The binder covers a largely helical face of the ribonuclease VapC, where a leucine-rich patch lies between arginines and a cluster of aspartates.

Target sequence: MKLLIDTNIFLEVILEQEKVKEAQALLSQVEKHKFFISDYSLHSIGLLLFRRRQHEVFRRFLKDMILEAGVTVIALAAQEMEDIIQAAQQFGLDFDDAYQYAVAADYNLTIVSFDSDFDRTERGRKTPKDLLEG

Starting nanobody: QVQLVESGGGLVQAGGSLRLSCAASGFTFSSNKMRWYRQAPGKEREWVAAINSDGRRAYYADSVKGRFTISRDNAKNTVYLQMNSLKPEDTAVYYCNVRLRIEFPLKRDYWGQGTQVTVSA

Predicted starting complex, target first:
């Protein structure tokens, strides 16, 4: 499947949170799925790790996920930025979620996220558990 | 510490009405969107309704649209769910929810204990 991996999935792994094992298991399926990360998610991860003075953790993330695993970085073009506003208003999403929704719609990707706010959208979401059980 | 306490659940006949309340504390209520979810036995928790921080926009799942109304009173730190034309399939534990930003981009969900709604045929 073509999957947009939301920021919280990567952070689950980076910060070793409660669902780290299912997030790692999904992200290891590089032959089964095509993984995408938005520039917004990548930037958000960088901001968090730099604020925590964890530059080497960010370097490792870039090497492992972007360079070695081949997670493709994508972005909205300037002319699609209005879609963020439409998504936010239509579904009651904050900017973070509205950006992810808009880029997933533009690239026709399945959203993978722990954020249940995507459940009220037409595209919905999958969790890592959902994809591992299928 | 964040606390959400739901009330107003009970047993009601199909076609009836109930009003749920959720008293909130431990965060700036008037700055945060509030949500209702429900979970029927053996099913996943599902989103029901959401309301923006100032109460001017509300959002509903298709299954409840036109029957349920979410509202809030920022002076009382309380969110409400008015449930009309109730059906047996509305039987569930209803949960109040807030999602708070911990540290950009991290967010955390907070849940109440829930209130049981049972709709008899």
């Amino acid at each position: 499947m073509k999957l947009l991996i939301d920021t919280n999935i990567f952070l689950e792994v980076i910060l070793e949170q409660e669902k780290v094992k299912e997030a790692q298991a999904l992200l290891s399926q590089v032959e089964k799925h095509k993984f995408f990360i938005s520039d917004y998610s990548l930037h958000s991860i960088g901001l968090l790790l730099f604020r925590r003075r964890q530059h080497e953790v960010f370097r490792r993330f870039l090497k492992d996920m972007i360079l070695e695993a081949g997670v493709t970085v994508i972005a909205l073009a300037a002319q699609e930025m209005e879609d963020i506003i439409q998504a936010a208003q239509q579904f009651g999403l904050d900017f973070d979620d509205a950006y992810q929704y808009a880029v997933a719609a533009d690239y026709n990707l399945t959203i993978v996220s722990f954020d249940s706010d995507f459940d009220r959208t037409e595209r919905g979401r999958k969790t890592p558990k959902d994809l591992l059980e299928g | 510490q964040v606390q959400l306490v739901e009330s107003g659940g009970g047993l009601v006949q199909a076609g009836g009405s109930l009003r749920l309340s959720c008293a909130a504390s431990g965060f700036t209520f008037s700055s945060n969107k509030m949500r209702w979810y429900r979970q029927a036995p053996g099913k996943e928790r599902e989103w029901v309704a959401a309301i923006n921080s100032d109460g001017r926009r509300a959002y509903y799942a298709d299954s409840v649209k036109g029957r349920f109304t979410i509202s809030r009173d920022n002076a009382k730190n309380t969110v409400y769910l008015q449930m009309n034309s109730l059906k047996p399939e509305d039987t569930a534990v209803y949960y109040c929810n807030v999602r708070l930003r911990i540290e950009f981009p991290l967010k955390r969900d907070y849940w109440g204990q829930g209130t049981q709604v049972t709709v008899s045929a």

Numbering runs sequentially along each chain, not by an antibody scheme. All structures and binding changes here are computed, not measured in the lab. Each trial edits the binder and is compared with the best design so far, initially the starting nanobody.

## Trial 1

Problem: Do Pro105 to Ile and Leu106 to Met, in CDR3, make a better or worse binder?

Solution: A far worse one, by prediction. Position 105 loses target Thr7, position 106 loses target Leu11, and binder Glu103 loses its salt bridge to target Arg51. Both replacements are hydrophobic, so shape probably matters here.

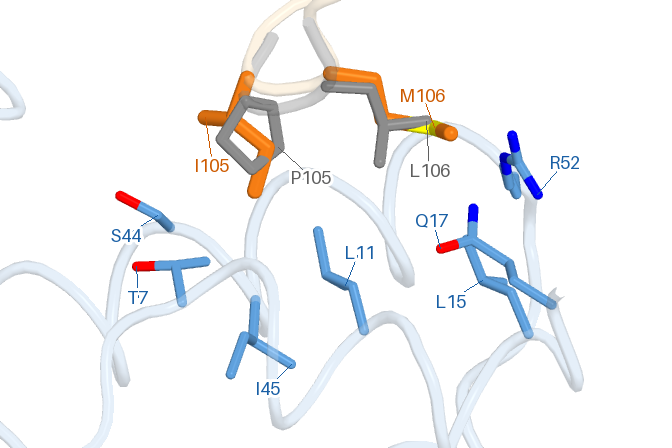
Pro105 to Ile and Leu106 to Met near target Thr7, Leu11 and Leu15, with old side chains gray, new ones orange and target residues blue. These views use one predicted model apiece and draw its polar contacts as dashes; the text follows the consensus of the predictions, so the two can differ.

## Trial 2

Problem: Do Lys33 to Arg in CDR1 and Tyr59 to Arg in CDR2 tighten or loosen the modelled complex?

Solution: They loosen it greatly. Both arginines keep their predecessors' contacts around target Gln89, Phe91 and Gly92, and only binder Pro105's packing on target Thr7 disappears. The contacts hardly explain so large a drop.

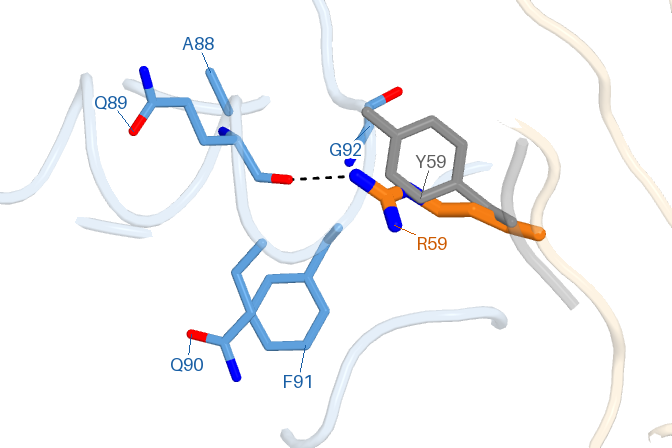
Tyr59 to Arg beside target Gln89, Phe91 and Gly92.

## Trial 3

Problem: Should we worry about Tyr59 to Phe with Arg101 to Pro?

Solution: Yes, binding is predicted to worsen. Phe59 still packs but lacks the hydroxyl that hydrogen-bonds to the backbone of target Gln89. In CDR3, Pro101 gives up arginine's salt bridges to target Asp94 and Asp96. Either loss could be responsible.

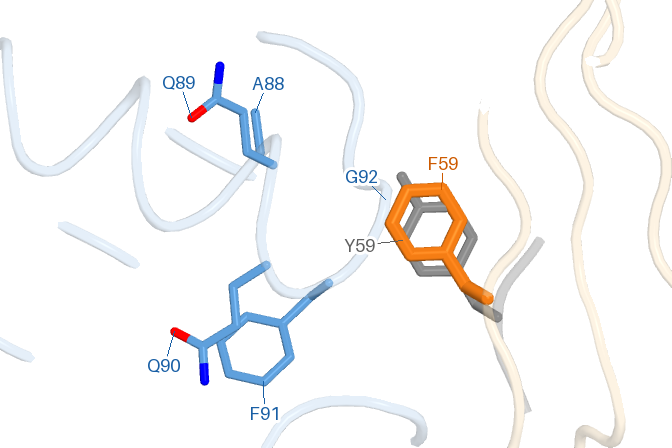
Tyr59 to Phe beside target Gln89, Phe91 and Gly92.

## Trial 4

Problem: How would Arg99 to Ile and Pro105 to His change the interaction?

Solution: They are predicted to weaken it sharply. The model cannot place this binder reliably, so its new contacts are unknown. Isoleucine cannot replace arginine's salt bridge to target Asp115, and histidine may fit poorly where proline nestles against target Leu11 and Leu48.

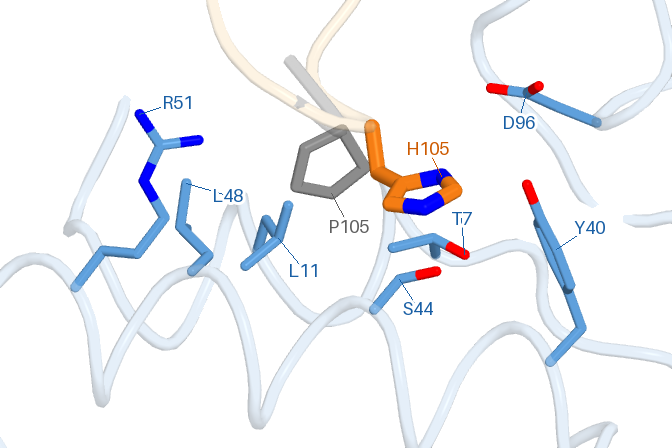
Pro105 to His near target Thr7, Leu11, Ser44 and Leu48.

## Trial 5

Problem: Suppose Tyr59 to Thr and Leu106 to Met are present. Is this a poorer binder?

Solution: Yes, a poorer one in the model. Small Thr59 only grazes target Gln89, losing the ring's packing on Phe91 and Gly92. Met106 again misses target Leu11, suggesting that branched leucine fits better.

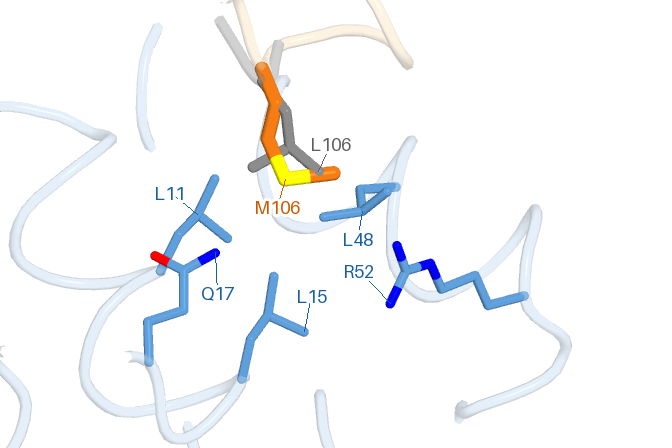
Leu106 to Met near target Leu11, Leu15 and Leu48.

## Trial 6

Problem: What should Arg35 to Lys in CDR1 and Phe104 to Glu in CDR3 do to binding?

Solution: The prediction is weaker binding. Lys35 keeps the salt bridge to target Asp117. Glu104 loses the ring's packing on target Tyr40, Ser44 and Leu47 and brings negative charge near Asp96, making it the likelier cause.

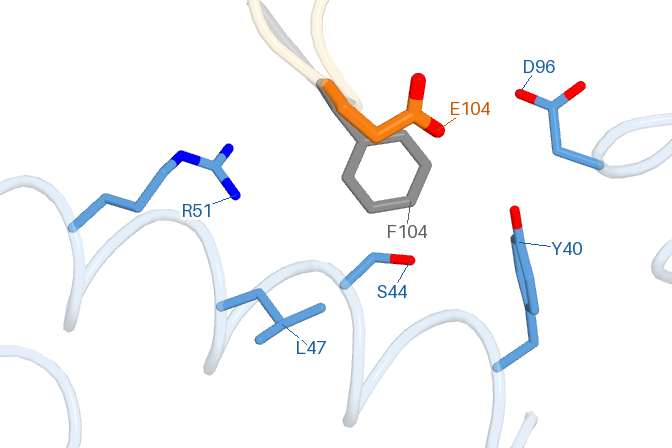
Phe104 to Glu near target Tyr40, Leu47 and Asp96.

## Trial 7

Problem: Do Glu103 to His and Arg108 to Leu, in CDR3, make a better or worse binder?

Solution: A much worse one is predicted, with no dependable placement. Arg108 has no steady contact to lose, whereas Glu103 pairs with target Arg51 and Arg52, so losing that acid probably matters more.

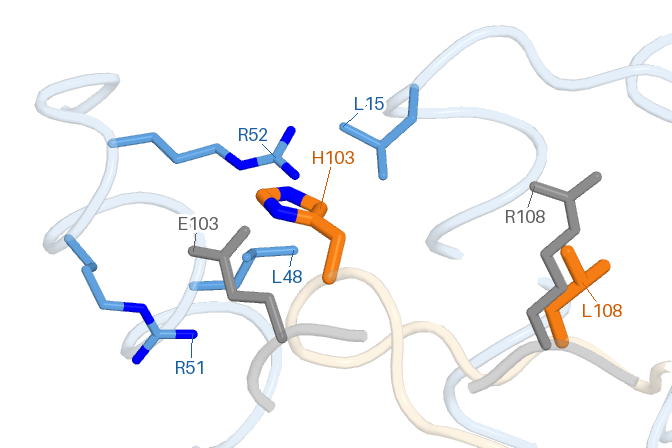
Glu103 to His and Arg108 to Leu, laid onto the earlier design's pose, with target Leu48, Arg51 and Arg52.

## Trial 8

Problem: Do Arg101 to Gln and Glu103 to Arg tighten or loosen the modelled complex?

Solution: They loosen it greatly, leaving the binder's position uncertain. Gln101 lacks the charge that pairs with target Asp94 and Asp96, while Arg103 would presumably repel target Arg51 and Arg52.

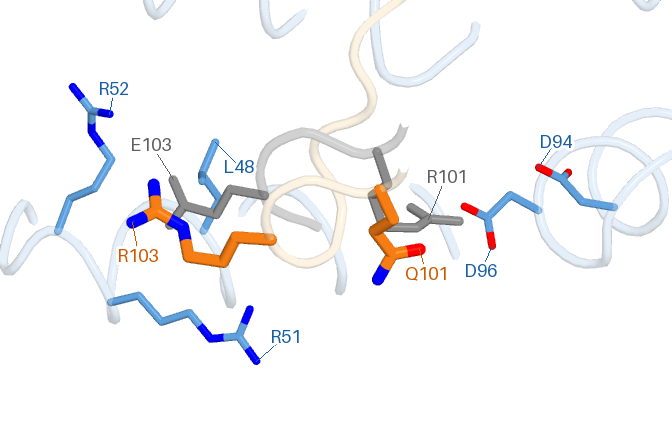
Arg101 to Gln and Glu103 to Arg near target Arg51, Arg52, Asp94 and Asp96.

## Trial 9

Problem: Are Arg57 to His in CDR2 and Phe104 to Asn cause for concern?

Solution: Yes, predicted binding worsens. Position 57 gives up only a glancing contact with target Gln89. Asn104 keeps the backbone hydrogen bond to target Arg51 but loses the ring's packing, suggesting that a neutral polar group cannot replace phenylalanine either.

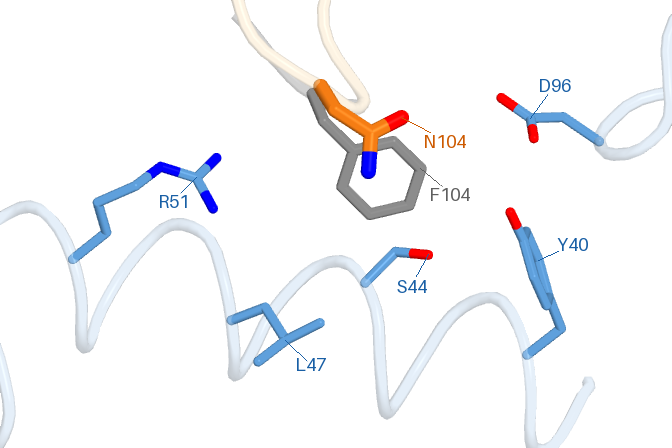
Phe104 to Asn near target Tyr40, Ser44 and Leu47.

## Trial 10

Problem: How would Arg35 to Asp and Arg57 to Ser change the interaction?

Solution: They are predicted to strengthen it, and both are carried forward. Arg35 pairs with target Asp117 but crowds positive Arg120; Asp35 reverses this, pairing with Arg120 while sitting near Asp117. Ser57 makes no steady contact, and binder Asp109 gains a hydrogen bond to target Ser116. Relieving repulsion with Arg120 may help, though neither edit is tested alone.

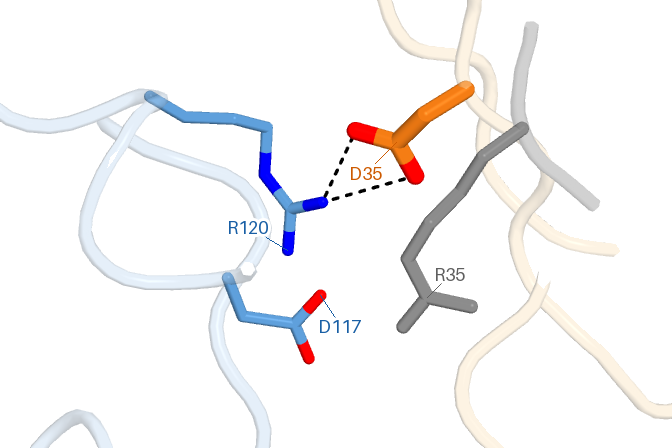
Arg35 to Asp beside target Asp117 and Arg120.

## Trial 11

Problem: Suppose we add Glu103 to Val and Leu106 to Gln. Is the binder poorer?

Solution: Yes, by prediction. Val103 forfeits the salt bridges to target Arg51 and Arg52. Polar Gln106 keeps target Leu48 but loses Leu11 and Leu15, plausibly a poor match for this greasy patch.

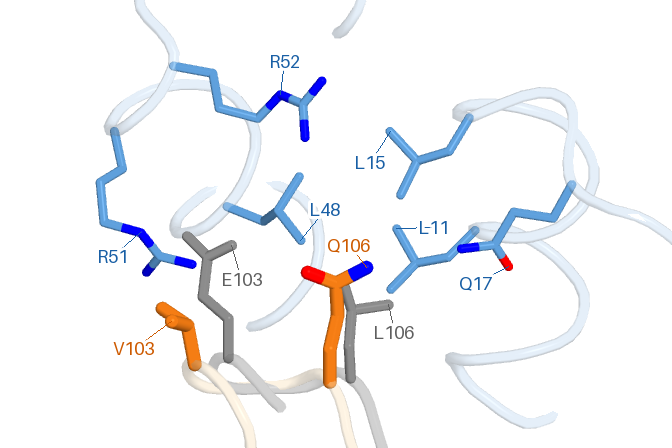
Glu103 to Val and Leu106 to Gln near target Leu11, Leu15, Arg51 and Arg52.

## Trial 12

Problem: What do you expect from Asn32 to Tyr and Asp35 to Arg, in CDR1?

Solution: Predicted binding weakens. Neither residue at 32 holds a steady contact. Arg35 regains target Asp117 but again crowds Arg120, and binder Arg101 loses target Asp94. This supports the idea that arginine is a liability at 35.

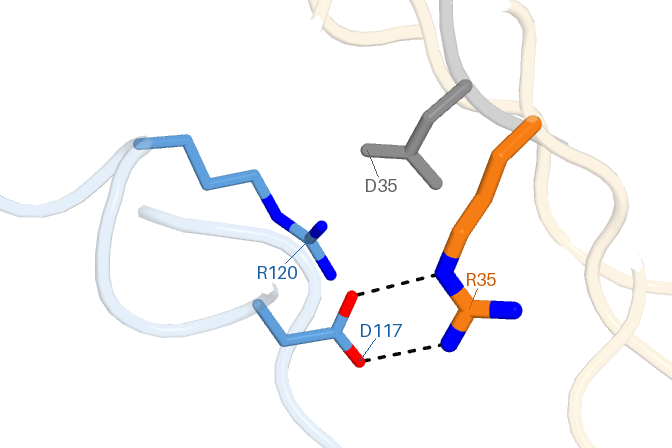
Asp35 to Arg beside target Asp117 and Arg120.

## Trial 13

Problem: Do Arg99 to Lys and Pro105 to Ala make a better or worse binder?

Solution: A far worse one in the model. Lys99 preserves the salt bridge to target Asp115. Ala105 keeps target Ser44 but loses Thr7, Leu11 and Leu48, while binder Glu103 and Phe104 lose their bonds to target Arg51. Proline probably both fills this spot and shapes the loop.

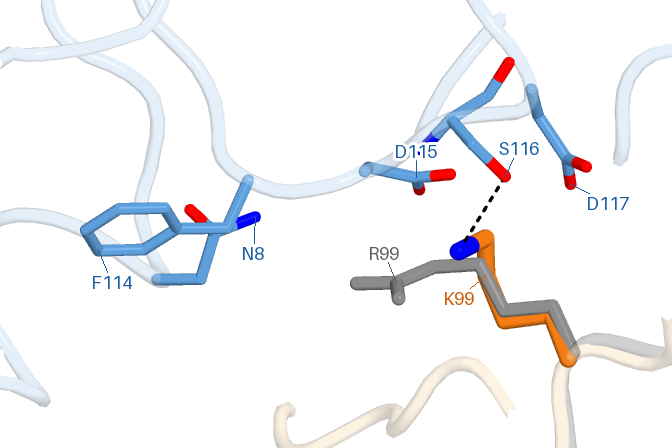
Arg99 to Lys near target Asp115 and Asp117.

## Trial 14

Problem: Do Lys33 to Ala and Asp35 to Val tighten or loosen the modelled complex?

Solution: They tighten it, and both join the best design so far. Ala33 drops lysine's hydrogen bond to the backbone of target Gly92, but also its positive charge near Arg120. Val35 merely brushes Arg120, losing that salt bridge along with the repulsion from Asp117. Shedding like-charge neighbours may outweigh the lost bonds.

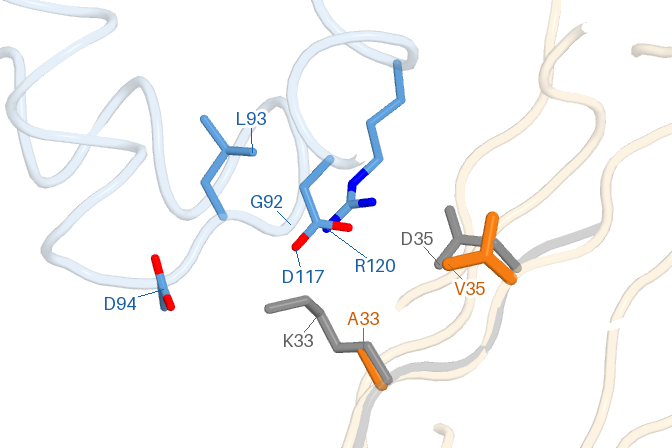
Lys33 to Ala and Asp35 to Val near target Gly92, Asp117 and Arg120.

## Trial 15

Problem: Should Tyr59 to Ile with Glu103 to Asp worry us?

Solution: Yes, binding is predicted to suffer. Ile59 retains only target Phe91, losing the hydrogen bond to Gln89. Shorter Asp103 keeps its salt bridges but no longer packs on target Leu48 and Arg51, so reach may matter alongside charge.

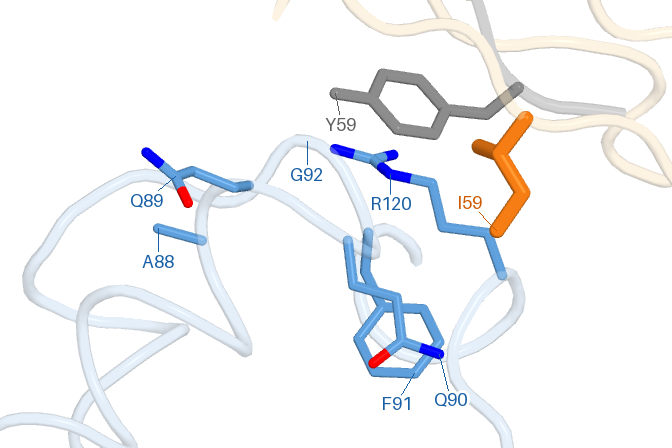
Tyr59 to Ile beside target Gln89, Gln90, Phe91 and Gly92.

## Trial 16

Problem: How would Phe104 to Met and Asp109 to Asn, in CDR3, change the interaction?

Solution: They weaken it in the model. Although hydrophobic, Met104 does not reproduce the ring's packing on target Tyr40 and Ser44. Asn109 loses the hydrogen bond to target Ser116, so either edit could contribute.

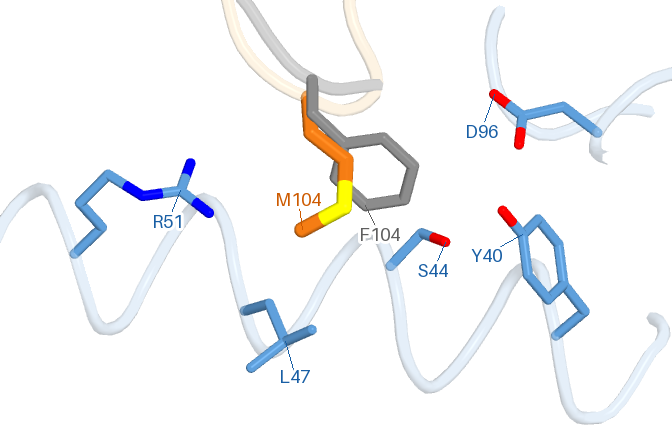
Phe104 to Met near target Tyr40 and Ser44.

## Trial 17

Problem: Suppose Asn97 to Thr and Phe104 to Lys are present. Is the binder poorer?

Solution: Yes, a poorer one is predicted. Thr97, at the base of CDR3, loses a faint contact with target Ser116. Lys104 keeps only the backbone hydrogen bond to target Arg51, again pointing to the missing ring.

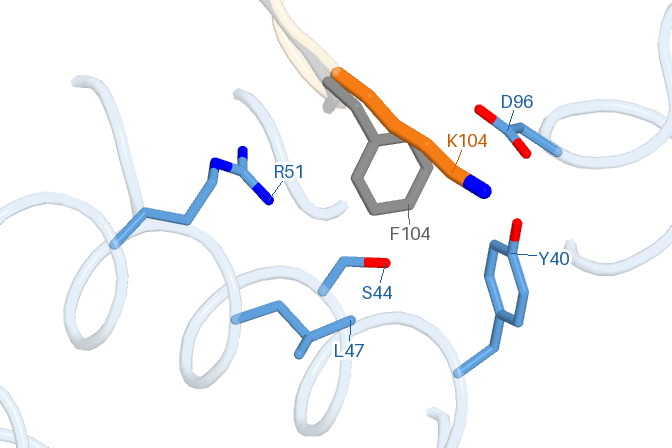
Phe104 to Lys near target Tyr40, Ser44 and Arg51.

## What the target wants

The best design overall comes from trial 14 and carries Lys33 to Ala, Arg35 to Val and Arg57 to Ser. It is predicted to bind far better than the start, with a confidently modelled interface.

Final sequence: QVQLVESGGGLVQAGGSLRLSCAASGFTFSSNAMVWYRQAPGKEREWVAAINSDGRSAYYADSVKGRFTISRDNAKNTVYLQMNSLKPEDTAVYYCNVRLRIEFPLKRDYWGQGTQVTVSA

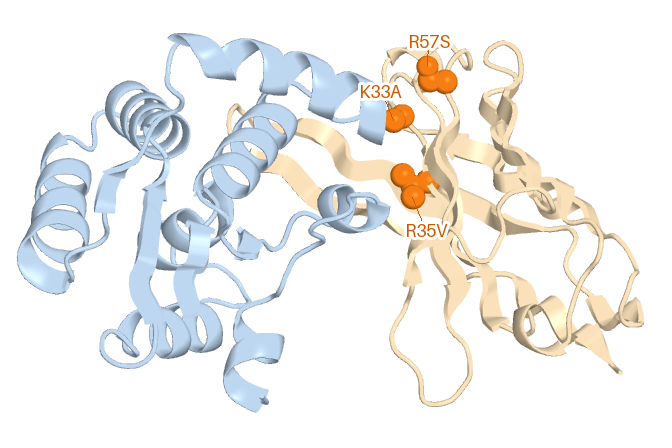
The final complex, target pale blue and binder pale orange, with side chains that differ from the start as orange spheres.

Because edits come in pairs, individual preferences are inferences. The predictions favor a CDR3 that matches both shape and charge: aromatic Phe104 against target Tyr40 and Ser44, with rigid Pro105 and branched Leu106 on the leucine patch. Around these, Glu103 supplies a long acid for target Arg51 and Arg52, while binder Arg99, Arg101 and Lys107 meet the aspartate cluster and Asp109 bonds to target Ser116.

Beyond CDR3, they favor Tyr59, offering both ring and hydroxyl to target residues 89 to 92, and small neutral side chains at 33 and 35. Framework Tyr37 and Trp47, untested here, contact the stretch from target Ser116 to Arg120. The things to avoid are crowding target Arg120 with positive charge, stripping the paired charges from CDR3, and reshaping its hydrophobic tip.